# Mutating a minibinder against RaiA

The target is the ribosome-associated translation inhibitor RaiA from a Verrucomicrobiota bacterium, possibly just one domain of it. The binding site covers its N-terminal strand, the following loop, and nearby parts of a helix and another strand.

Target sequence: MKLILKHIHHSSSASLTALIEQHLKEIGKSLQIDEARVVIERRLEASPPFHISAHLVTPGPDVFAEAMDHTLRAALLKTVGQIEVRIAHKRTKRAGRLQRHTKAASPGQFAASGARN

Starting binder, 64 residues: PVRFSEEEAELFVRYFPDGYTVVEEEYDGERRSVTYYLVFGGDERPITEEEYRRLLAAVERRAQ

Predicted structure:
């Protein structure tokens, strides 16, 4: 798995990187991840100030998630939670009782390009 | 000089107030690489770690 981390308005740290890798490794037990692109941003004028987005490249469809919170760890946990929901829906799809949730699957790419800067 | 002096950093922050710095880390197996960028006007320019530190310090001083 290739990991690309972008840090905006905050210093990277070994402990944050280790935490991100730990969660991606856990996700990797359920989803093959070829590449992970994670953007961690501190928005100085926002509340909550920390925004995390993740783009997972897989053999199947890409997975996108994003969240914000008052701490980096909380924002990361929310982002991971969204990914886990996506994986669960992918696994339980059958017989019409499951449909891809539309709020993140189809329109989720509209906010990812440069606009978040 | 060539390393984005403190004076050059102050001038940049004055003339490009919407610019910002990015640290990008890439992990591929056990290999790690770090790249520093300056982003302004829809452009990305690679910079050195020292340039990054000087630009960040200038941004923080202006925010005071």
């Amino acid at each position: 798995m290739k990991l690309i981390l972008k840090h905006i308005h905050h210093s990277s740290s070994a402990s944050l990187t280790a935490l991100i890798e730990q969660h991606l490794k856990e996700i990797g037990k359920s989803l093959q991840i070829d590449e992970a692109r994670v953007v961690i941003e501190r928005r100085l004028e926002a509340s909550p100030p920390f925004h995390i987005s993740a783009h997972l490249v897989t053999p199947g469809p890409d997975v996108f998630a994003e969240a914000m919170d008052h701490t980096l760890r909380a924002a990361l946990l929310k982002t991971v939670g969204q990914i886990e929901v996506r994986i669960a829906h992918k696994r339980t799809k059958r017989a019409g009782r499951l449909q891809r949730h539309t709020k993140a699957a189809s329109p989720g790419q509209f906010a990812a390009s440069g606009a978040r800067n | 000089p060539v390393r984005f002096s403190e004076e050059e950093a102050e001038l940049f922050v004055r003339y490009f107030p919407d610019g910002y710095t990015v640290v990008e880390e890439e992990y591929d197996g056990e290999r790690r690489s770090v790249t520093y960028y300056l982003v302004f006007g829809g452009d990305e320019r690679p910079i050195t770690e020292e340039e990054y530190r000087r630009l960040l310090a200038a941004v923080e001083r202006r925010a005071q």

At the start, the binder's first strand lies alongside the target's Lys2 to His9, paired with it through backbone hydrogen bonds. All structures and binding effects described here, however believable, are computed and have not been measured.

Each step mutates the template, meaning the best binder so far. Mutations carry forward only when the variant becomes the new template.

## Step 1: p.Tyr20Glu

What happens when a glutamate replaces this tyrosine in the binder's first strand?

Result: Predicted affinity rises sharply, and the variant becomes the template. Tyr20 rested against target Ile8 and His9; Glu20 keeps only Ile8 and sits near the like-charged target Glu41. However, binder Gly19 and Thr21 now hydrogen-bond to target His9 through their backbones. Binder Glu25 trades target His7 for a hydrogen bond to Ser12, and binder Glu24 leaves target Lys6. Removing the ring may let the strands pair further along, outweighing any repulsion.

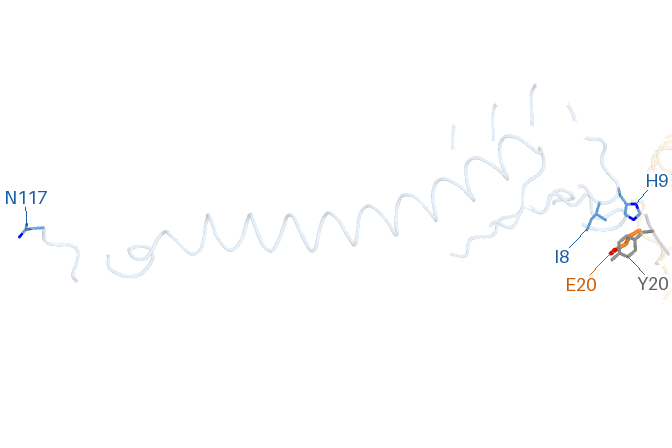
Close-up of p.Tyr20Glu with target Ile8, His9 and Asn117, showing the old side chain in gray, the new one in orange and target residues in blue. Each close-up shows one of several predicted models, with close polar atoms joined by dashes; the text follows the consensus of the predictions, so the two can differ.

## Step 2: p.Gly19His + p.Tyr52Trp

How does the binder fare with histidine just before its first strand and tryptophan in its second helix?

Result: Predicted binding is improved, and both mutations join the template. His19 keeps glycine's backbone hydrogen bond to target His9 and adds packing against it. Tyr52 hydrogen-bonded to the backbone of target His10, whereas Trp52 lies against target Ser11. Fuller coverage of this loop may explain the gain, but neither mutation can be credited alone.

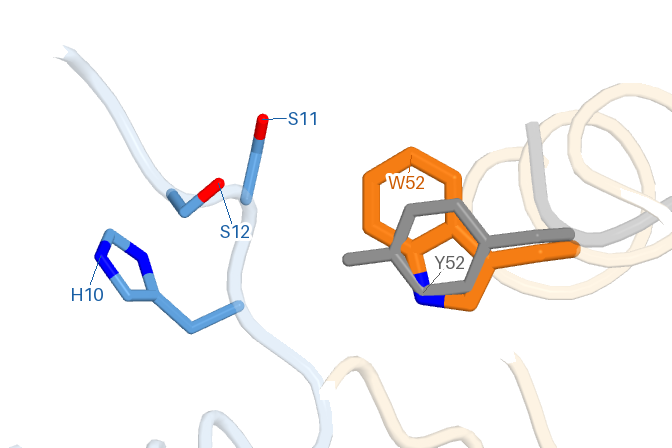
Position 52 in p.Tyr52Trp, with target His10, Ser11 and Ser12.

## Step 3: p.Thr21Phe

What does an aromatic ring do at strand position 21?

Result: The modelled interface deteriorates badly. Phe21 retains the backbone pairing with target His9 and adds packing and further hydrogen bonding there, but binder His19 and Val59 stop packing against that histidine. The large ring probably crowds out its neighbours.

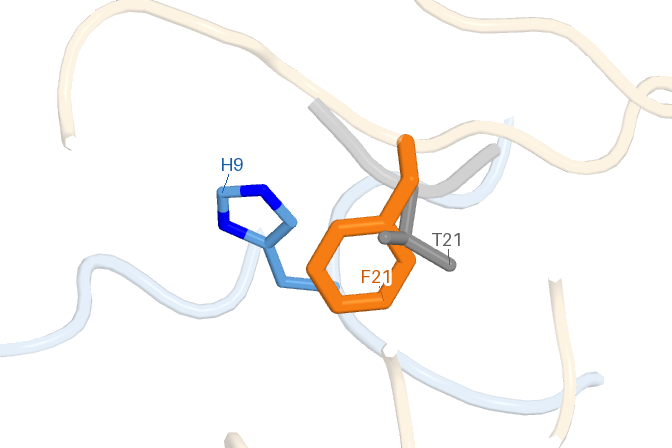
The p.Thr21Phe mutation beside target His9.

## Step 4: p.Glu20Ala + p.Val23Pro

What follows from placing alanine and proline in the first strand?

Result: The variant is far inferior by the score, and no reliable bound arrangement emerges. In the template, Glu20 touches target Ile8, while Val23 pairs with and leans on target His7. Proline lacks the amide hydrogen used in strand pairing, making it a plausible culprit, though Ala20 may contribute.

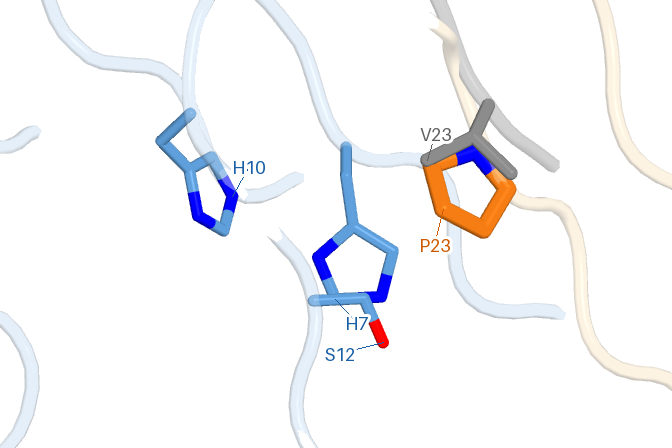
Close-up of p.Val23Pro with target His7, His10 and Ser12.

## Step 5: p.Glu25Ile

How does a hydrophobic side chain perform at strand position 25?

Result: Predicted affinity falls steeply. Glu25 paired with the backbone of target Leu5 and hydrogen-bonded to Ser12. Ile25 instead pairs with and packs against target Leu3, and binder Arg32 gains a salt bridge to target Glu21. The strand appears to slip out of register, perhaps because isoleucine prefers the leucine's greasy surface.

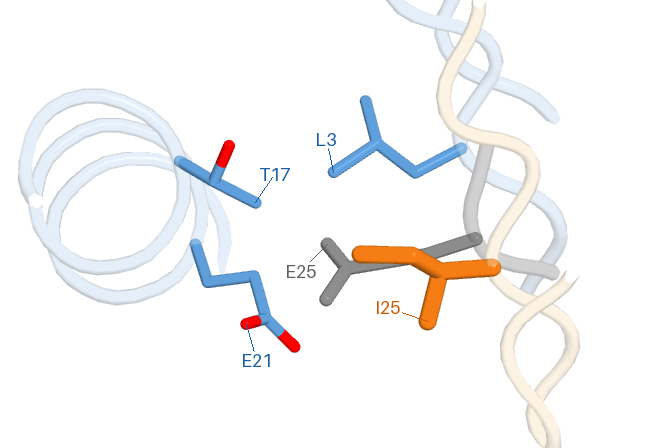
The p.Glu25Ile mutation with target Leu3, Thr17 and Glu21, the old binder laid onto the new pose.

## Step 6: p.Trp52Glu

What if the helix tryptophan becomes glutamate?

Result: Predicted binding is greatly reduced, and the binder has no dependable placement. Trp52 covered target Ser11, and a smaller, charged side chain probably cannot stand in for its broad face. Tyrosine also supports a bound model here, suggesting that an aromatic ring suits this position.

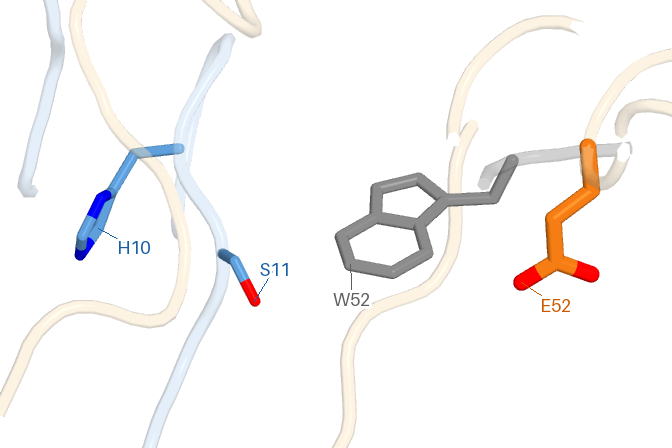
The p.Trp52Glu variant laid onto the earlier design's pose, with target His10 and Ser11.

## Step 7: p.Thr21Val + p.Leu38Val

What is the effect of a valine in each of the first two strands?

Result: Predicted binding is essentially unchanged, so the template stays. Val21 preserves the backbone pairing with target His9 and adds packing, while binder Asp28 reaches target Lys2. Position 38 has no lasting target contact either way. Valine is close to threonine in size, which may be why it fits where phenylalanine does poorly.

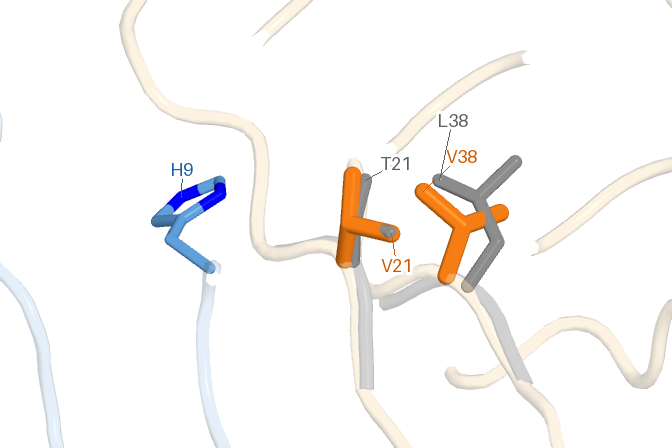
View of p.Thr21Val + p.Leu38Val, with target His9.

## Step 8: p.Tyr27Met + p.Ala63Thr

What comes of methionine in the first strand and threonine near the binder's C-terminus?

Result: The modelled interface holds about level. Like tyrosine, Met27 pairs with target Leu3 and nestles against Leu3 and Thr17, so the ring seems dispensable. Thr63 meets target Leu44, which alanine only grazed, and binder Asp28 touches target Lys2, without a net benefit.

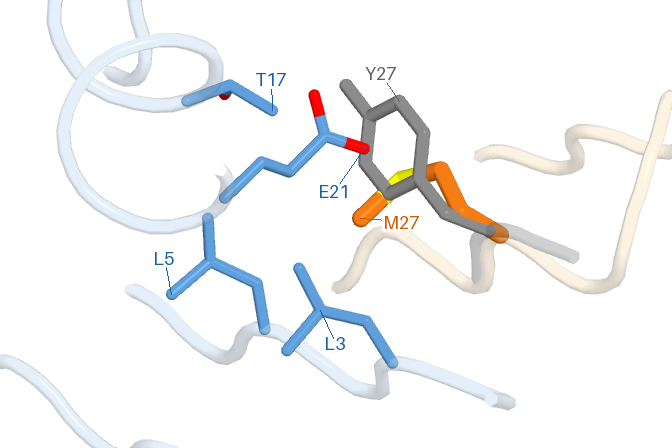
Close-up of p.Tyr27Met with target Leu3, Leu5, Thr17 and Glu21.

## Step 9: p.Glu25Thr

How does a small polar residue compare at position 25?

Result: Predicted affinity hardly moves. Thr25 gives up the hydrogen bond to target Ser12 but stays paired with Leu5. Binder Leu56 leaves target Ser11, and binder Asp28 meets target Lys2. Set beside isoleucine, this suggests that strand register matters more than the charge or the Ser12 bond.

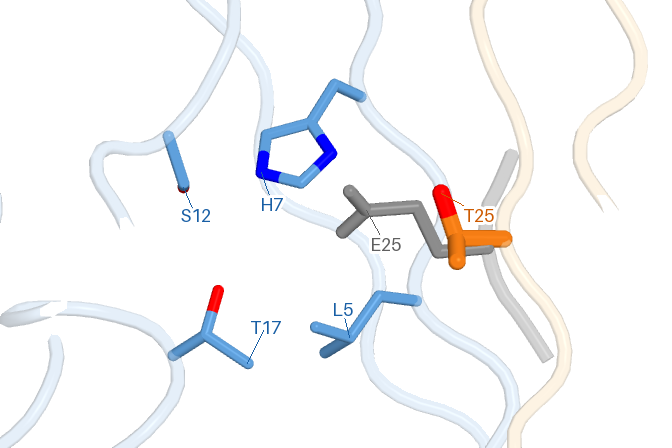
The p.Glu25Thr mutation with target Leu5, His7, Ser12 and Thr17.

## Step 10: p.His19Tyr

Does the identity of the ring at loop position 19 matter?

Result: The variant is on a par with the template by the score. Tyr19 reproduces histidine's backbone hydrogen bond and packing with target His9, so either ring appears adequate. Binder Thr21 adds hydrogen bonding and packing to the same residue, to no evident advantage.

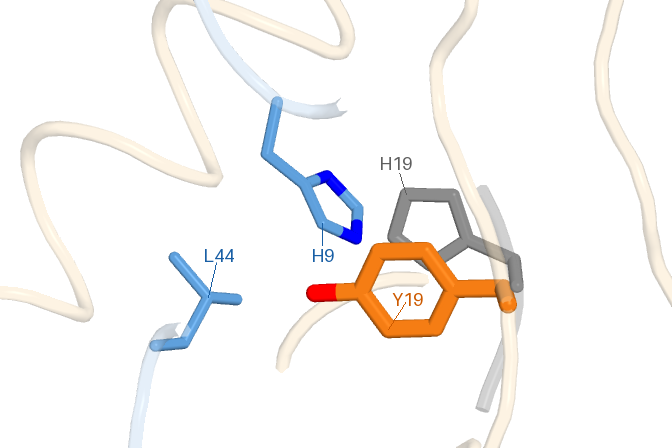
Position 19 in p.His19Tyr, with target His9 and Leu44.

## Step 11: p.Tyr37Phe

What does removing a hydroxyl from the binder's second strand do?

Result: Predicted binding stays much the same. Tyr37 only brushes target Lys6, whereas Phe37 settles against it. A nonpolar ring suits lysine's hydrocarbon stem, but this contact seems peripheral.

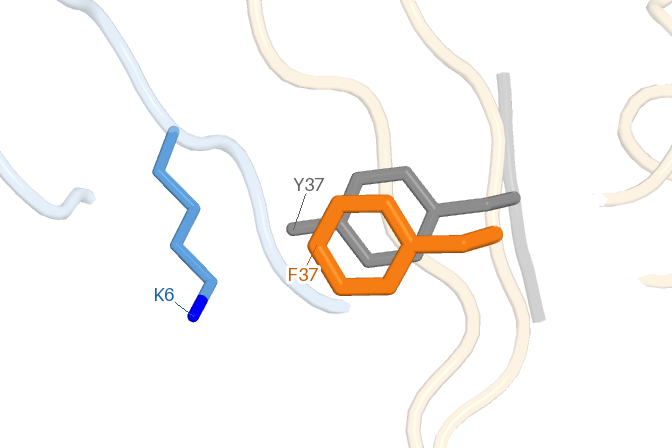
The p.Tyr37Phe mutation beside target Lys6.

## Step 12: p.Val23Leu + p.Leu56His

How do leucine in the first strand and histidine in the second helix fare together?

Result: The modelled interface shows no clear change. Leu23 maintains valine's backbone pairing and packing with target His7, as proline is unlikely to do. Leu56 touched target His9, His10 and Ser11; His56 lets go of His9. Binder Glu25 also loses its bond to target Ser12, and both losses appear affordable.

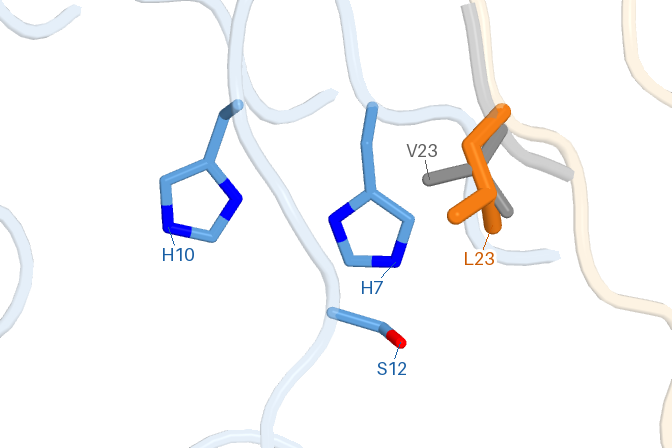
Close-up of p.Val23Leu with target His7, His10 and Ser12.

## Step 13: p.Tyr27Leu

What happens with a branched aliphatic side chain at position 27?

Result: Predicted affinity remains about equal. Leu27 keeps the pairing with target Leu3 and the packing on Leu3 and Thr17. Binder Glu25 switches its hydrogen bond from target Ser12 to Thr17, and binder Asp28 contacts target Lys2. Position 27 seems to accept varied hydrophobic shapes.

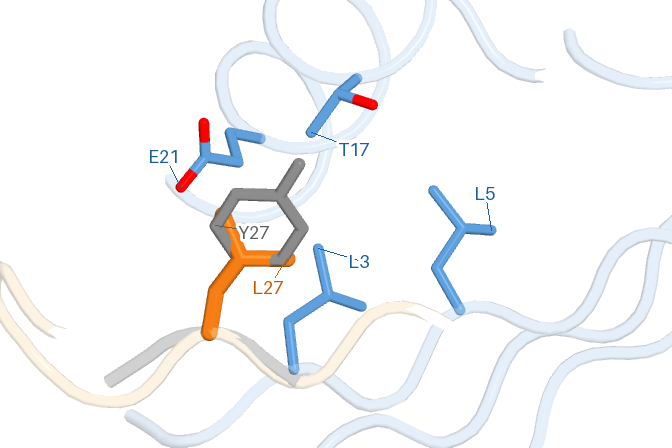
The p.Tyr27Leu mutation with target Leu3, Leu5, Thr17 and Glu21.

## Step 14: p.Glu24Arg + p.Glu60Lys

What is the outcome of reversing a charge in both the first strand and the second helix?

Result: Predicted binding is strongly reduced. Arg24 keeps target Ile4 but loses Lys6, and Lys60 forfeits the salt bridge to target Arg42. Binder His19 and Val59 also disengage from target His9, although binder Glu20 and Glu25 gain packing on target His9 and His7, respectively. Repulsion from the target's Lys6 and Arg42 is a reasonable explanation, but the two mutations cannot be separated.

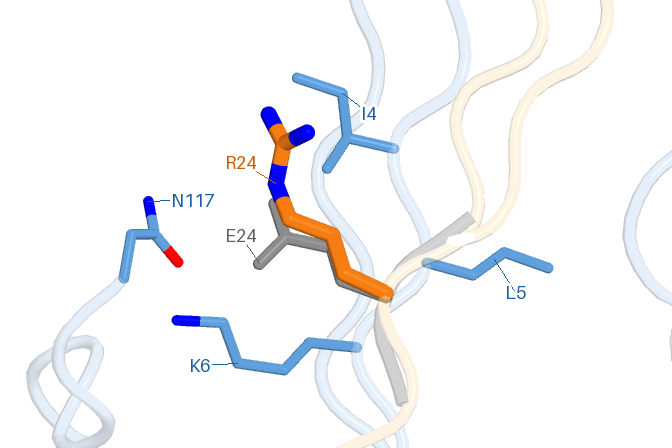
Close-up of p.Glu24Arg with target Ile4, Leu5, Lys6 and Asn117.

## Step 15: p.Val59Ile

What difference does one more carbon make at helix position 59?

Result: The modelled interface is practically unaltered. Ile59 lies against target His9 and Leu44 just as valine does. Either branched hydrophobic side chain apparently covers this patch.

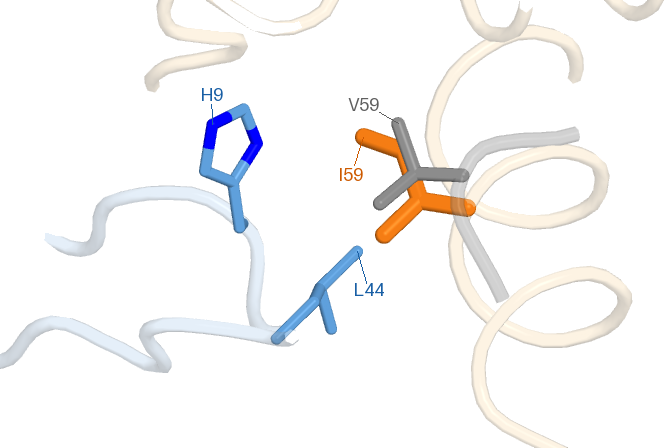
Position 59 in p.Val59Ile, with target His9 and Leu44.

## Step 16: p.Glu20Ala + p.Thr21Arg

How does the first strand respond to alanine and arginine side by side?

Result: Predicted affinity falls heavily, with no trustworthy complex to inspect. The template's Glu20 meets target Ile8, and its Thr21 pairs with target His9. Arginine may crowd this spot, as phenylalanine seems to. Yet Ala20 also appears in the poorly ranked step 4, so it remains a suspect.

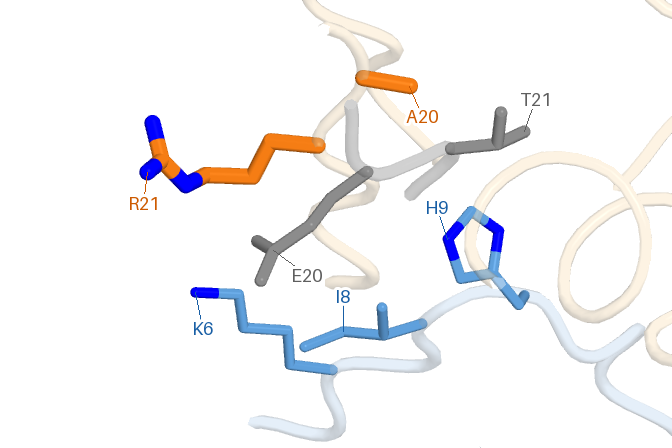
The p.Glu20Ala + p.Thr21Arg variant laid onto the earlier design's pose, with target Lys6, Ile8 and His9.

## Step 17: p.Glu24Gln + p.Ala63Glu

What if one acid leaves the first strand and another appears near the C-terminus?

Result: By the score, variant and template are comparable. Gln24 holds target Ile4 but releases Lys6, Glu63 reaches target Leu44 more fully than alanine, and binder Glu26 gains target Ile4. Losing the Lys6 contact is therefore unlikely to explain step 14 by itself.

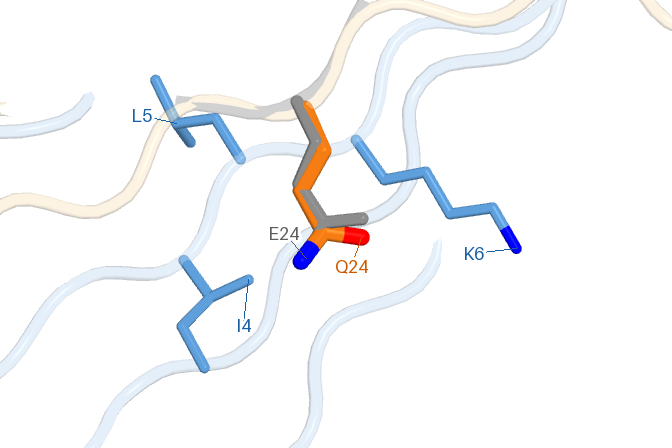
Close-up of p.Glu24Gln with target Ile4, Leu5 and Lys6.

## Step 18: p.Glu60Gln

What does a neutral amide do at helix position 60?

Result: Predicted binding is virtually unchanged. The salt bridge to target Arg42 disappears, and Gln60 only skims that residue. The bridge seems optional, so any harm from lysine here would more likely come from its positive charge.

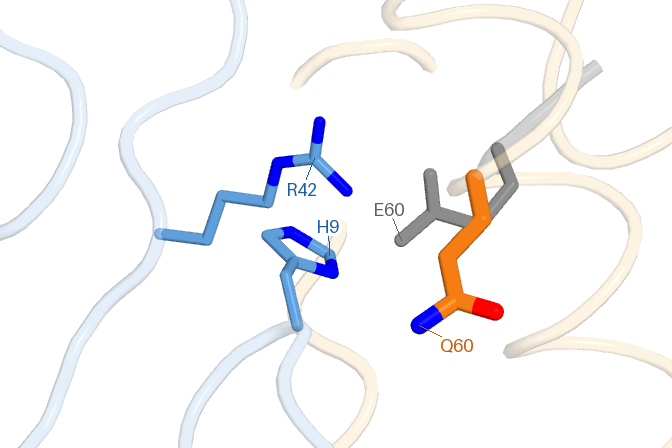
The p.Glu60Gln mutation with target His9 and Arg42.

## Step 19: p.Glu26Gln + p.Glu60Tyr

How does the binder fare with glutamine and tyrosine replacing two glutamates?

Result: Predicted affinity is about the same. Gln26 still lies against target Lys2 without the salt bridge, and Tyr60 replaces the bridge to target Arg42 with packing. Such ion pairs may add little because water competes for their charges.

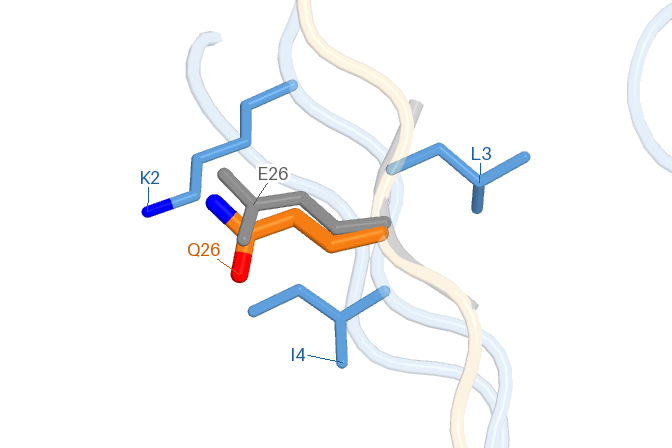
Close-up of p.Glu26Gln with target Lys2, Leu3 and Ile4.

## What this target wants from a binder

The best design is the template from step 2, carrying p.Gly19His + p.Tyr20Glu + p.Tyr52Trp. Its interface is confidently modelled, and its predicted binding is far stronger than the starting binder's.

Final binder: PVRFSEEEAELFVRYFPDHETVVEEEYDGERRSVTYYLVFGGDERPITEEEWRRLLAAVERRAQ

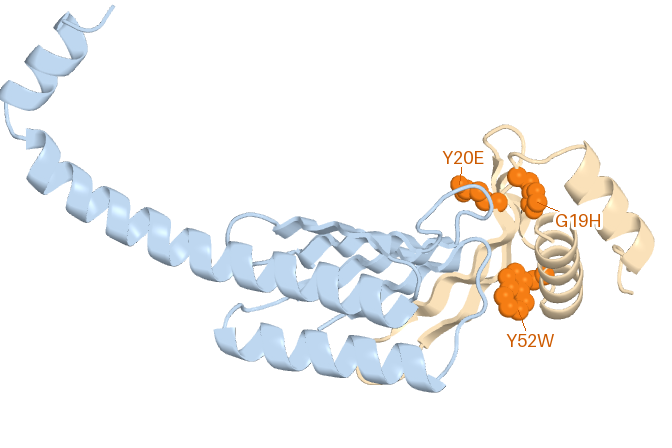
The whole final complex, with the target pale blue, the binder pale orange and side chains that differ from the start as orange spheres.

The predictions favor a continuous paired strand, with binder positions 21, 23, 25 and 27 bonded to the backbones of target His9, His7, Leu5 and Leu3. Along it, they prefer glutamate to tyrosine at 20, compact threonine or valine at 21, valine or leucine at 23, polar glutamate or threonine at 25, and a sizeable hydrophobic residue at 27.

They also favor covering the target's His9 to Ser11 loop. Histidine or tyrosine serves at binder position 19, an aromatic ring at 52, leucine or histidine at 56, and valine or isoleucine at 59. Binder positions 24, 26 and 60, facing the target's basic residues, accept acidic side chains or the neutral ones tried.

The models argue against phenylalanine at binder position 21, isoleucine at 25, glutamate at 52, and positive charges at 24 and 60 together. Alanine at 20 combined with either proline at 23 or arginine at 21 is also best avoided, though the individual blame is unresolved.